The starting design is a 116-residue nanobody that takes up no reliable position on its target, a DUF5678 domain-containing protein from an unclassified Leptolyngbya. Every structure and binding effect described here is predicted by computation, and none is measured.

Target sequence: MSVSQERLNYPSAEVLAYMEQQAEEFEKMRSQLVKTHLGQYVWFESGQVLDADKDFEALAIRVCQEDENRPLFIKKVLLQDPHLIVRTPFR

Starting nanobody: QVQLQESGGGLVQPGGSLRLSCAASGDNVDFLLSGWYRQSPGKQRELVATITASGHIYHVYSVKGRFTISRENAKNAWYLQMNSLKPEDTGVYYCHALTEYLYLSWGQGTQVTVSS

Structure prediction before any mutation:
Amino acid sequence: MSVSQERLNYPSAEVLAYMEQQAEEFEKMRSQLVKTHLGQYVWFESGQVLDADKDFEALAIRVCQEDENRPLFIKKVLLQDPHLIVRTPFR
Amino acid sequence: QVQLQESGGGLVQPGGSLRLSCAASGDNVDFLLSGWYRQSPGKQRELVATITASGHIYHVYSVKGRFTISRENAKNAWYLQMNSLKPEDTGVYYCHALTEYLYLSWGQGTQVTVSS
């Protein structure tokens, strides 16, 4: 393995599947989430809002206190997602 | 996944300085947040300082003016310069990061001991 290739890693298949599942569950609940969290970022898992904040960095700082290495699904609650290119694979 | 490794910990006298480094390996990703937490015996792990991709810095009041966080994007590395160290700064220091793919990672910790 060359030095330039030692970092050739994308999120594992398991992490990507987690994100896709959370995205699907989020979409099923969007109409309810808009009623309570419109304009907020939510830390969402399996149908539940674990924490929320209008300020992404404030939310991220709190969520980063988790002890374990793990994926986190965080998404801003909007009526519809923007069609801009998003840096993350789970818009 | 991303692996984080701390270095630079050790024993230092009060008033001294240490520089902690965090090196990231594994995934080829950018970080939304990079930072440092610490844990003293019998206490909860607490935020020391973080720096965002946009350059915003957050830090606990007790280290303000004494500790400086910085990051080196080209090396996927970040640092904590600790000056004017006090015995109450003693603890295990953990680097942490939130990747652009929203994956949270922690290092294994490095011991900092401030003692005469």

Residues are numbered sequentially along each chain, without an antibody numbering scheme. Each variant is made from, and compared with, the baseline, meaning the best design so far.

What does Tyr103Arg, in the binder's CDR3, do to the starting design?

Result: The variant underperforms in silico, and Tyr103 stays. An aromatic ring gives way to a flexible, positively charged side chain, but neither design settles on the target, so there are no contacts to explain the difference.

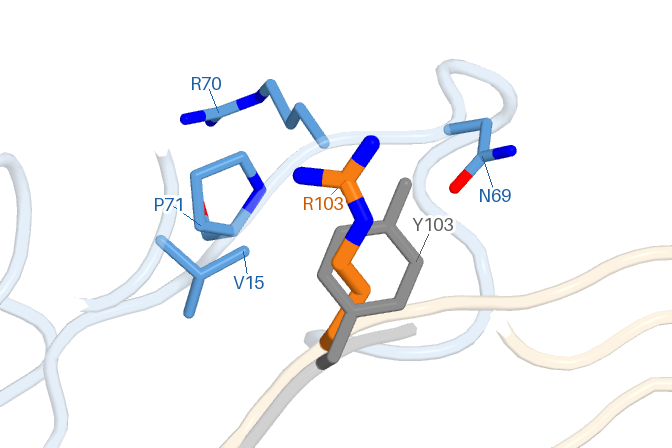
Tyr103Arg is shown with the old side chain in gray, the new one in orange, and target residues Val15, Asn69, Arg70 and Pro71 in blue. Only one of the repeated predictions is pictured each time, with dashes for its possible hydrogen bonds; some don't hold up in repeat predictions, and the text doesn't count them.

How does Ala53Glu, in CDR2, fare?

Result: Predicted binding is improved, and Glu53 enters the baseline. The nanobody now has a defined position on the target. The new glutamate holds no steady contact there, however, so its direct interactions do not account for the gain.

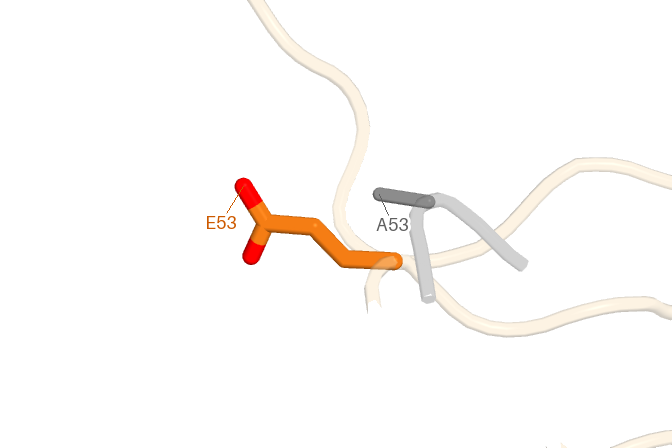
Ala53Glu is shown with no target residue near enough to draw.

What happens when Tyr103Arg and Leu104Gly are made together in CDR3?

Result: The pair comes out far behind in the prediction and is dropped. In the baseline, Tyr103 rests against target Val15, Asn69, Arg70 and Pro71. Leu104 nestles against target Cys64, Glu66 and Leu72, while its backbone hydrogen-bonds to that of Arg70. The variant has no dependable placement. Losing both the ring and the leucine side chain plausibly strips away important packing, though the damage cannot be divided between the changes.

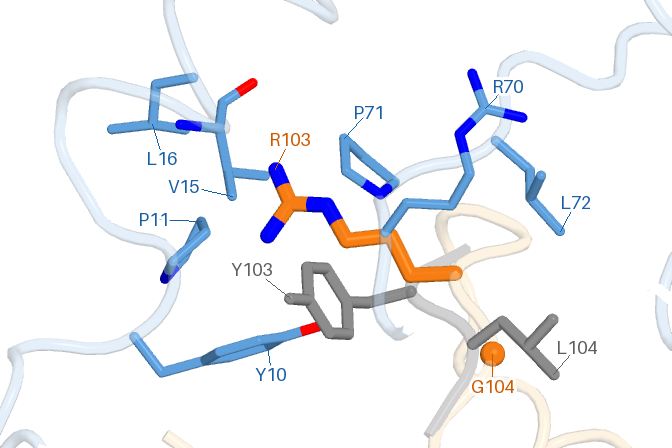
Tyr103Arg and Leu104Gly are overlaid on the earlier pose, near target Val15, Arg70, Pro71 and Leu72.

Does Val29Ile, in CDR1, make a difference?

Result: It outperforms the baseline in silico and is kept. Val29 has no lasting contact, whereas Ile29 reaches target Asn9. The binder's Gln1 also gains a main-chain hydrogen bond with target Leu8. One extra carbon may be enough to help this side of the nanobody engage the target's N-terminal stretch.

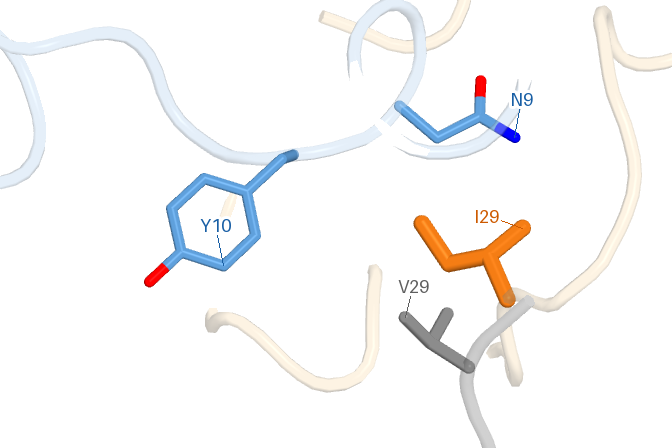
Val29Ile appears beside target Asn9 and Tyr10.

What is the effect of Leu104Asp in CDR3?

Result: Predicted binding is sharply reduced, so leucine remains. With aspartate, the nanobody no longer docks reliably. A short, charged side chain is probably a poor substitute against target Cys64 and Leu72, and it may also be repelled by target Glu66.

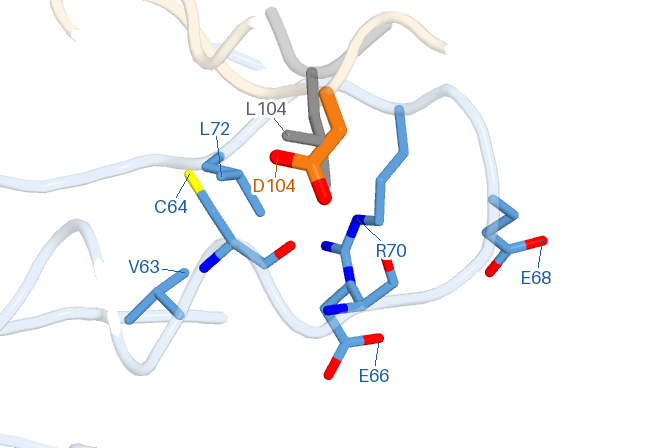
Leu104Asp is overlaid on the earlier pose among target Cys64, Glu66, Glu68, Arg70 and Leu72.

How does Leu104Val compare with the baseline?

Result: This variant also falls far behind in the prediction and is set aside. Valine is hydrophobic like leucine, yet the binder loses its defined position. Being shorter and branched nearer the backbone, valine may fail to fill the space beside target Cys64, Glu66 and Leu72. Hydrophobicity alone appears insufficient here.

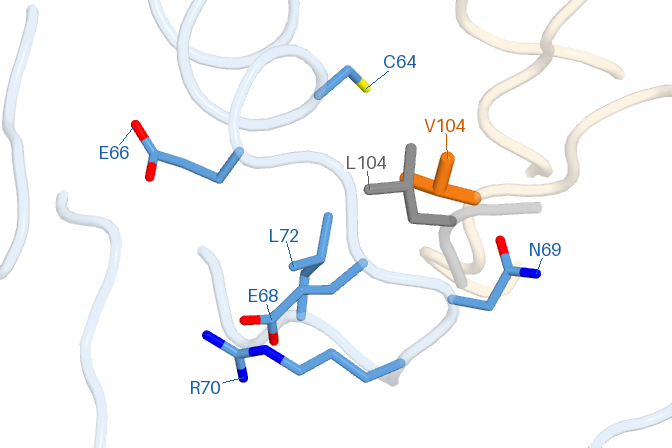
Leu104Val is shown with target Cys64, Glu66, Arg70 and Leu72.

What follows from combining Asp30Lys and Leu32Tyr in CDR1?

Result: The combination is expected to help, and both changes join the baseline. Position 30 has no persistent contact before or after. Leu32 lies against target Phe56 and Phe90; Tyr32 keeps the Phe56 contact and hydrogen-bonds to target Arg91. The binder's Leu102 now meets Phe56 too. Tyrosine's ring and hydroxyl seem suited to this partly aromatic, partly polar patch, but the charge reversal at position 30 could also contribute.

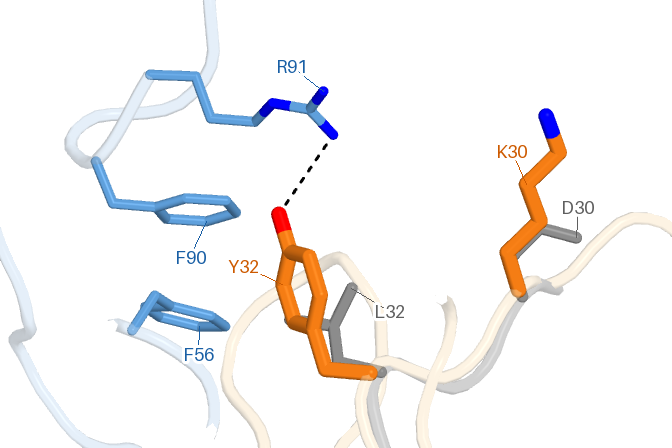
Leu32Tyr and Asp30Lys are shown with target Phe56, Phe90 and Arg91.

How does the design respond to Asn28Met and Tyr32Glu in CDR1, together with Thr52Lys in CDR2?

Result: It underperforms badly in silico, and none of the changes is retained. The variant finds no settled position. In the baseline, Asn28 lacks a steady partner, Tyr32 engages target Phe56 and Arg91, and Thr52 both touches and hydrogen-bonds to target Glu57. Removing the ring or crowding the threonine site with a long lysine could be responsible, but the effects are not separated.

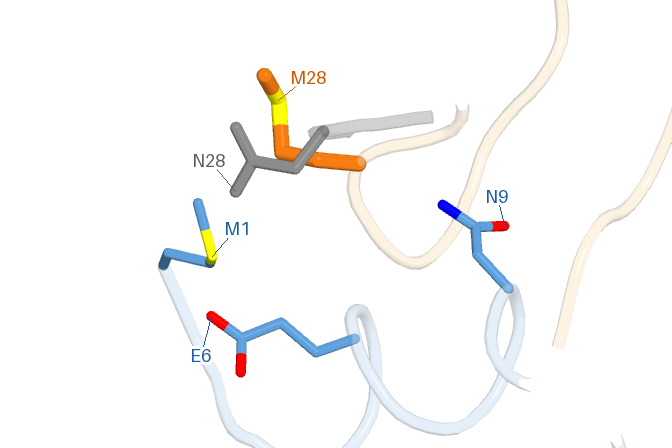
Asn28Met is overlaid on the earlier pose near target Met1, Glu6 and Asn9.

What does His56Arg do in CDR2?

Result: Predicted binding is reduced, and the baseline keeps histidine. His56 only grazes target Glu57, while Arg56 lies against it and forms salt bridges with target Asp55 and Glu57. These favorable-looking contacts do not explain the loss. In general, a surface salt bridge need not repay the cost of displacing water and restraining a flexible side chain.

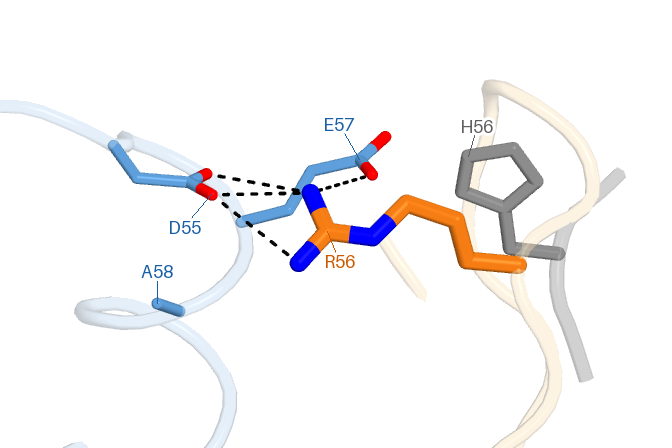
His56Arg appears beside target Asp55, Glu57 and Ala58.

How does Leu102Pro, in CDR3, affect the design?

Result: The change is expected to hurt greatly, and Leu102 stays. The leucine sits against target Met19, Phe56 and Ile74 and shares a main-chain hydrogen bond with target Leu72. With proline, the nanobody cannot be placed with any confidence. Proline has less reach, restricts the backbone and has no amide hydrogen to donate, so it could disturb both the hydrophobic packing and the backbone pairing.

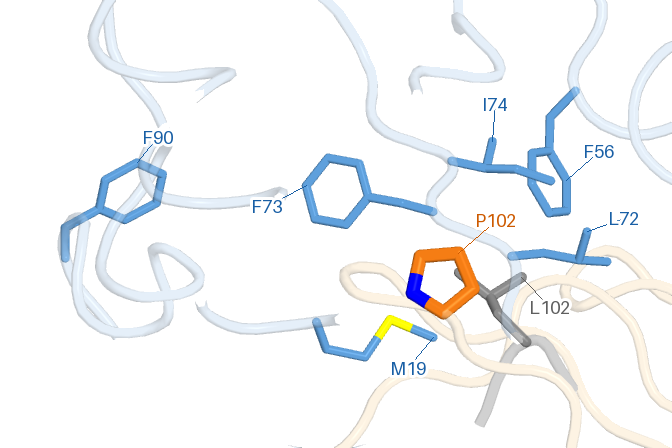
Leu102Pro is shown with target Met19, Phe56, Leu72 and Ile74.

Where does a variant with Asn28Gly, His56Arg and Thr99Asp, one change in each CDR, stand?

Result: It comes out ahead in the prediction and becomes the baseline. Neither Asn28 nor Thr99 has a steady contact, but Gly28 makes a backbone hydrogen bond to target Arg7, and Asp99 touches and hydrogen-bonds to target Tyr10. Arg56 again pairs with target Asp55 and Glu57.

Nearby contacts rearrange: binder Gln1, Val2 and Ile29 gather against Tyr10, while Gln1 and Val2 lose their main-chain bonds to target Leu8, and Ile29 leaves target Asn9. Since His56Arg alone is predicted to hurt, the gain probably depends on one or both of its companions.

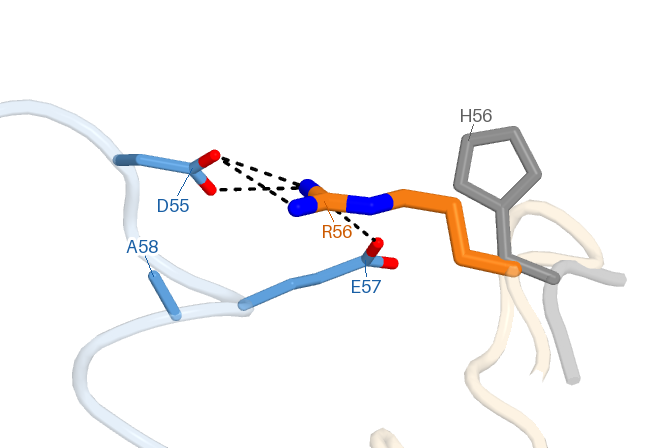
His56Arg is shown with target Asp55, Glu57 and Ala58.

What comes of Tyr103Asn in CDR3?

Result: Predicted binding is greatly reduced, and tyrosine is kept. Asn103 still touches target Val15 and adds a hydrogen bond to target Tyr10, but it gives up the tyrosine's contacts with target Asn69, Arg70 and Pro71. Elsewhere, binder Gln1 parts from target Tyr10 and Ser12, and binder Trp106 from target Asp67. A small amide apparently cannot replace a broad ring lying between two segments of the target.

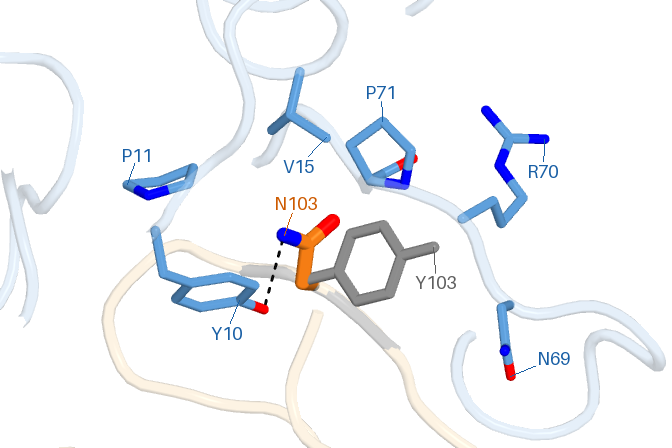
Tyr103Asn appears among target Tyr10, Val15, Asn69, Arg70 and Pro71.

How does Leu104Ile fare in CDR3?

Result: The variant underperforms in silico, so Leu104 remains. Isoleucine preserves the contacts with target Cys64 and Leu72 and the backbone bond to target Arg70, and binder His96 settles against Cys64, but the contact with target Glu66 disappears. The setback is smaller than with valine or aspartate. Because isoleucine and leucine differ only in branching, this site seems sensitive to shape as well as size.

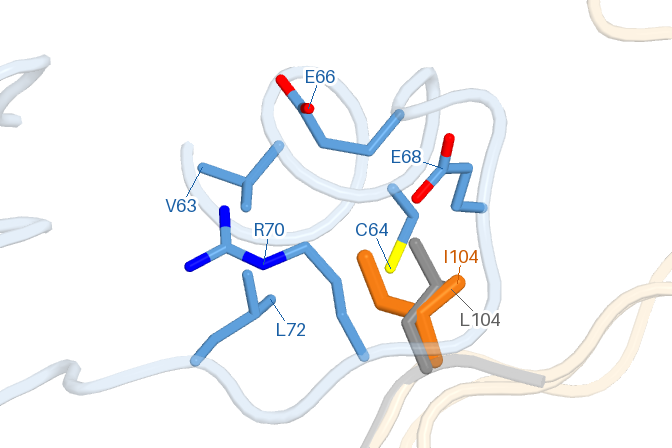
Leu104Ile is shown with target Cys64, Glu66, Arg70 and Leu72.

What happens with Thr52Tyr and Arg56Tyr in CDR2, plus His96Trp in CDR3?

Result: The trio comes out far behind in the prediction and is discarded, as the nanobody no longer has a reliable position. In the baseline, Thr52 hydrogen-bonds to target Glu57, Arg56 pairs with target Asp55 and Glu57, and His96 just brushes target Cys64. Three bulky aromatic side chains may crowd the interface and break up the polar contacts, but no single change can be blamed.

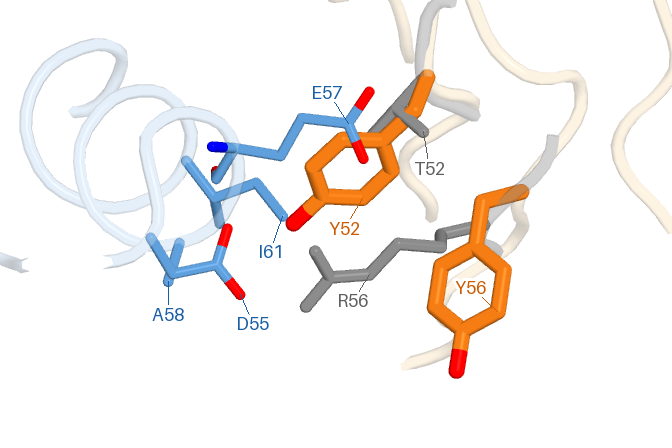
Arg56Tyr and Thr52Tyr are overlaid on the earlier pose beside target Asp55, Glu57, Ala58 and Ile61.

What is the joint effect of Tyr101Arg, Leu104Tyr and Ser105Ile in CDR3?

Result: They are expected to hurt severely, and the baseline stands. Tyr101 rests on target Tyr10 and Pro11, whereas Arg101 only skims target Met19. Tyr104 still meets target Leu72, but trades leucine's contacts with target Cys64, Glu66 and Arg70 for packing against Glu68 and a hydrogen bond to the Asp67 backbone. Ser105 lightly touches target Asn69, while Ile105 lies against target Asn9.

The whole nanobody shifts. Its Leu47 and Tyr58 reach target Gln65 and its Tyr103 reaches target Pro11, while Gln1 loses target Ser12, and Val2 and Ile29 lose target Tyr10. Tyrosine may be too large for the leucine site, though the other two changes could share responsibility.

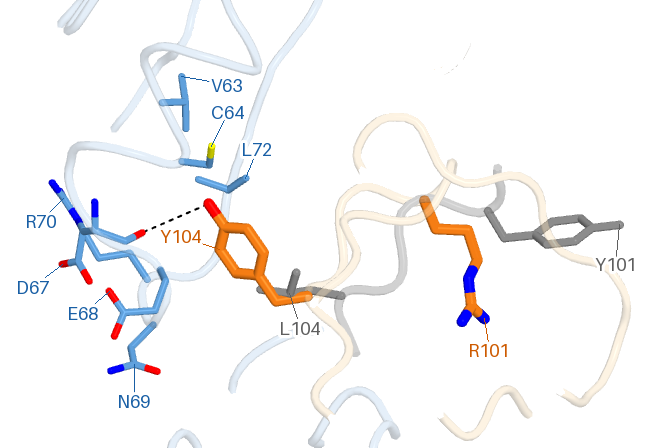
Leu104Tyr and Tyr101Arg are shown with the old binder overlaid on the new pose, near target Cys64, Asp67, Glu68, Arg70 and Leu72.

What does Tyr58Glu do in CDR2?

Result: The variant outperforms the baseline in silico, and Glu58 is kept. Both tyrosine and glutamate lie against target Ile61. Binder Thr50 now touches Ile61 too, while Arg56 loses its salt bridge with target Glu57. The slimmer side chain may let CDR2 settle more closely against the target's helix, though the contacts only suggest this.

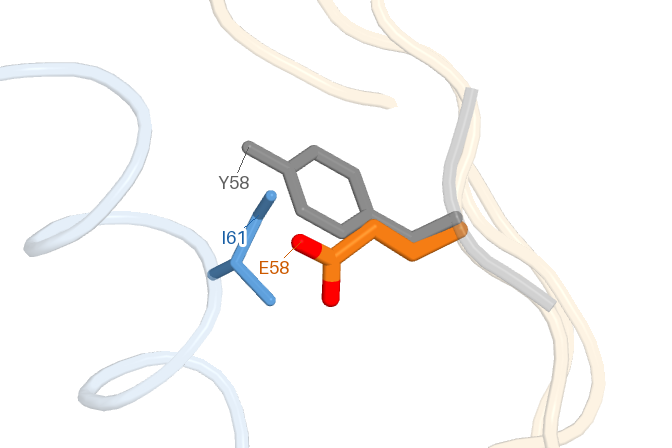
Tyr58Glu appears beside target Ile61.

This last variant is the best design overall, with a confidently modelled interface and predicted binding far improved over the start. It carries Asn28Gly, Val29Ile, Asp30Lys, Leu32Tyr, Ala53Glu, His56Arg, Tyr58Glu and Thr99Asp.

Final nanobody: QVQLQESGGGLVQPGGSLRLSCAASGDGIKFYLSGWYRQSPGKQRELVATITESGRIEHVYSVKGRFTISRENAKNAWYLQMNSLKPEDTGVYYCHALDEYLYLSWGQGTQVTVSS

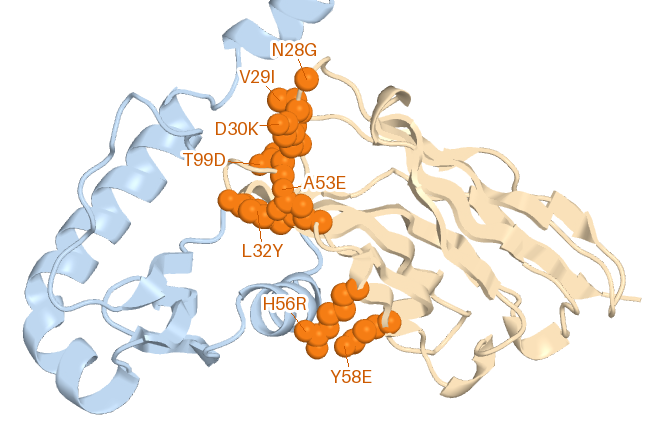
The final complex is shown with the target in pale blue, the binder in pale orange, and the side chains that differ from the start as orange spheres.

Against this target, the predictions favor a CDR3 that keeps Leu102, Tyr103 and Leu104. The leucines pair their backbones with target Leu72 and Arg70, respectively. Position 102 suits a hydrophobic side chain reaching target Met19 and Ile74, position 103 an aromatic ring between target Val15 and Pro71, and position 104 leucine in particular, against target Cys64, Glu66 and Leu72. On either side, binder Tyr101 rests on target Pro11, and Trp106 lies along the target loop from Glu66 to Asn69.

In CDR2, the favored design offers small hydroxyl side chains, Thr52 and Ser54, to target Glu57, and sets Thr50 and Glu58 against target Ile61. Glu53 ends up in a salt bridge with target Arg91 and Arg56 in one with target Asp55, although that arginine comes out ahead only alongside other changes. In CDR1, Tyr32 covers target Phe56, and Leu33 packs against target Ala60, Ile61 and Cys64.

The predictions disfavor proline at 102, arginine or asparagine at 103, and every replacement tried at 104, even isoleucine. Combinations that put a large side chain at 52 also fare poorly. A new hydrogen bond or salt bridge does not by itself signal better predicted binding, especially when it costs well-fitted packing.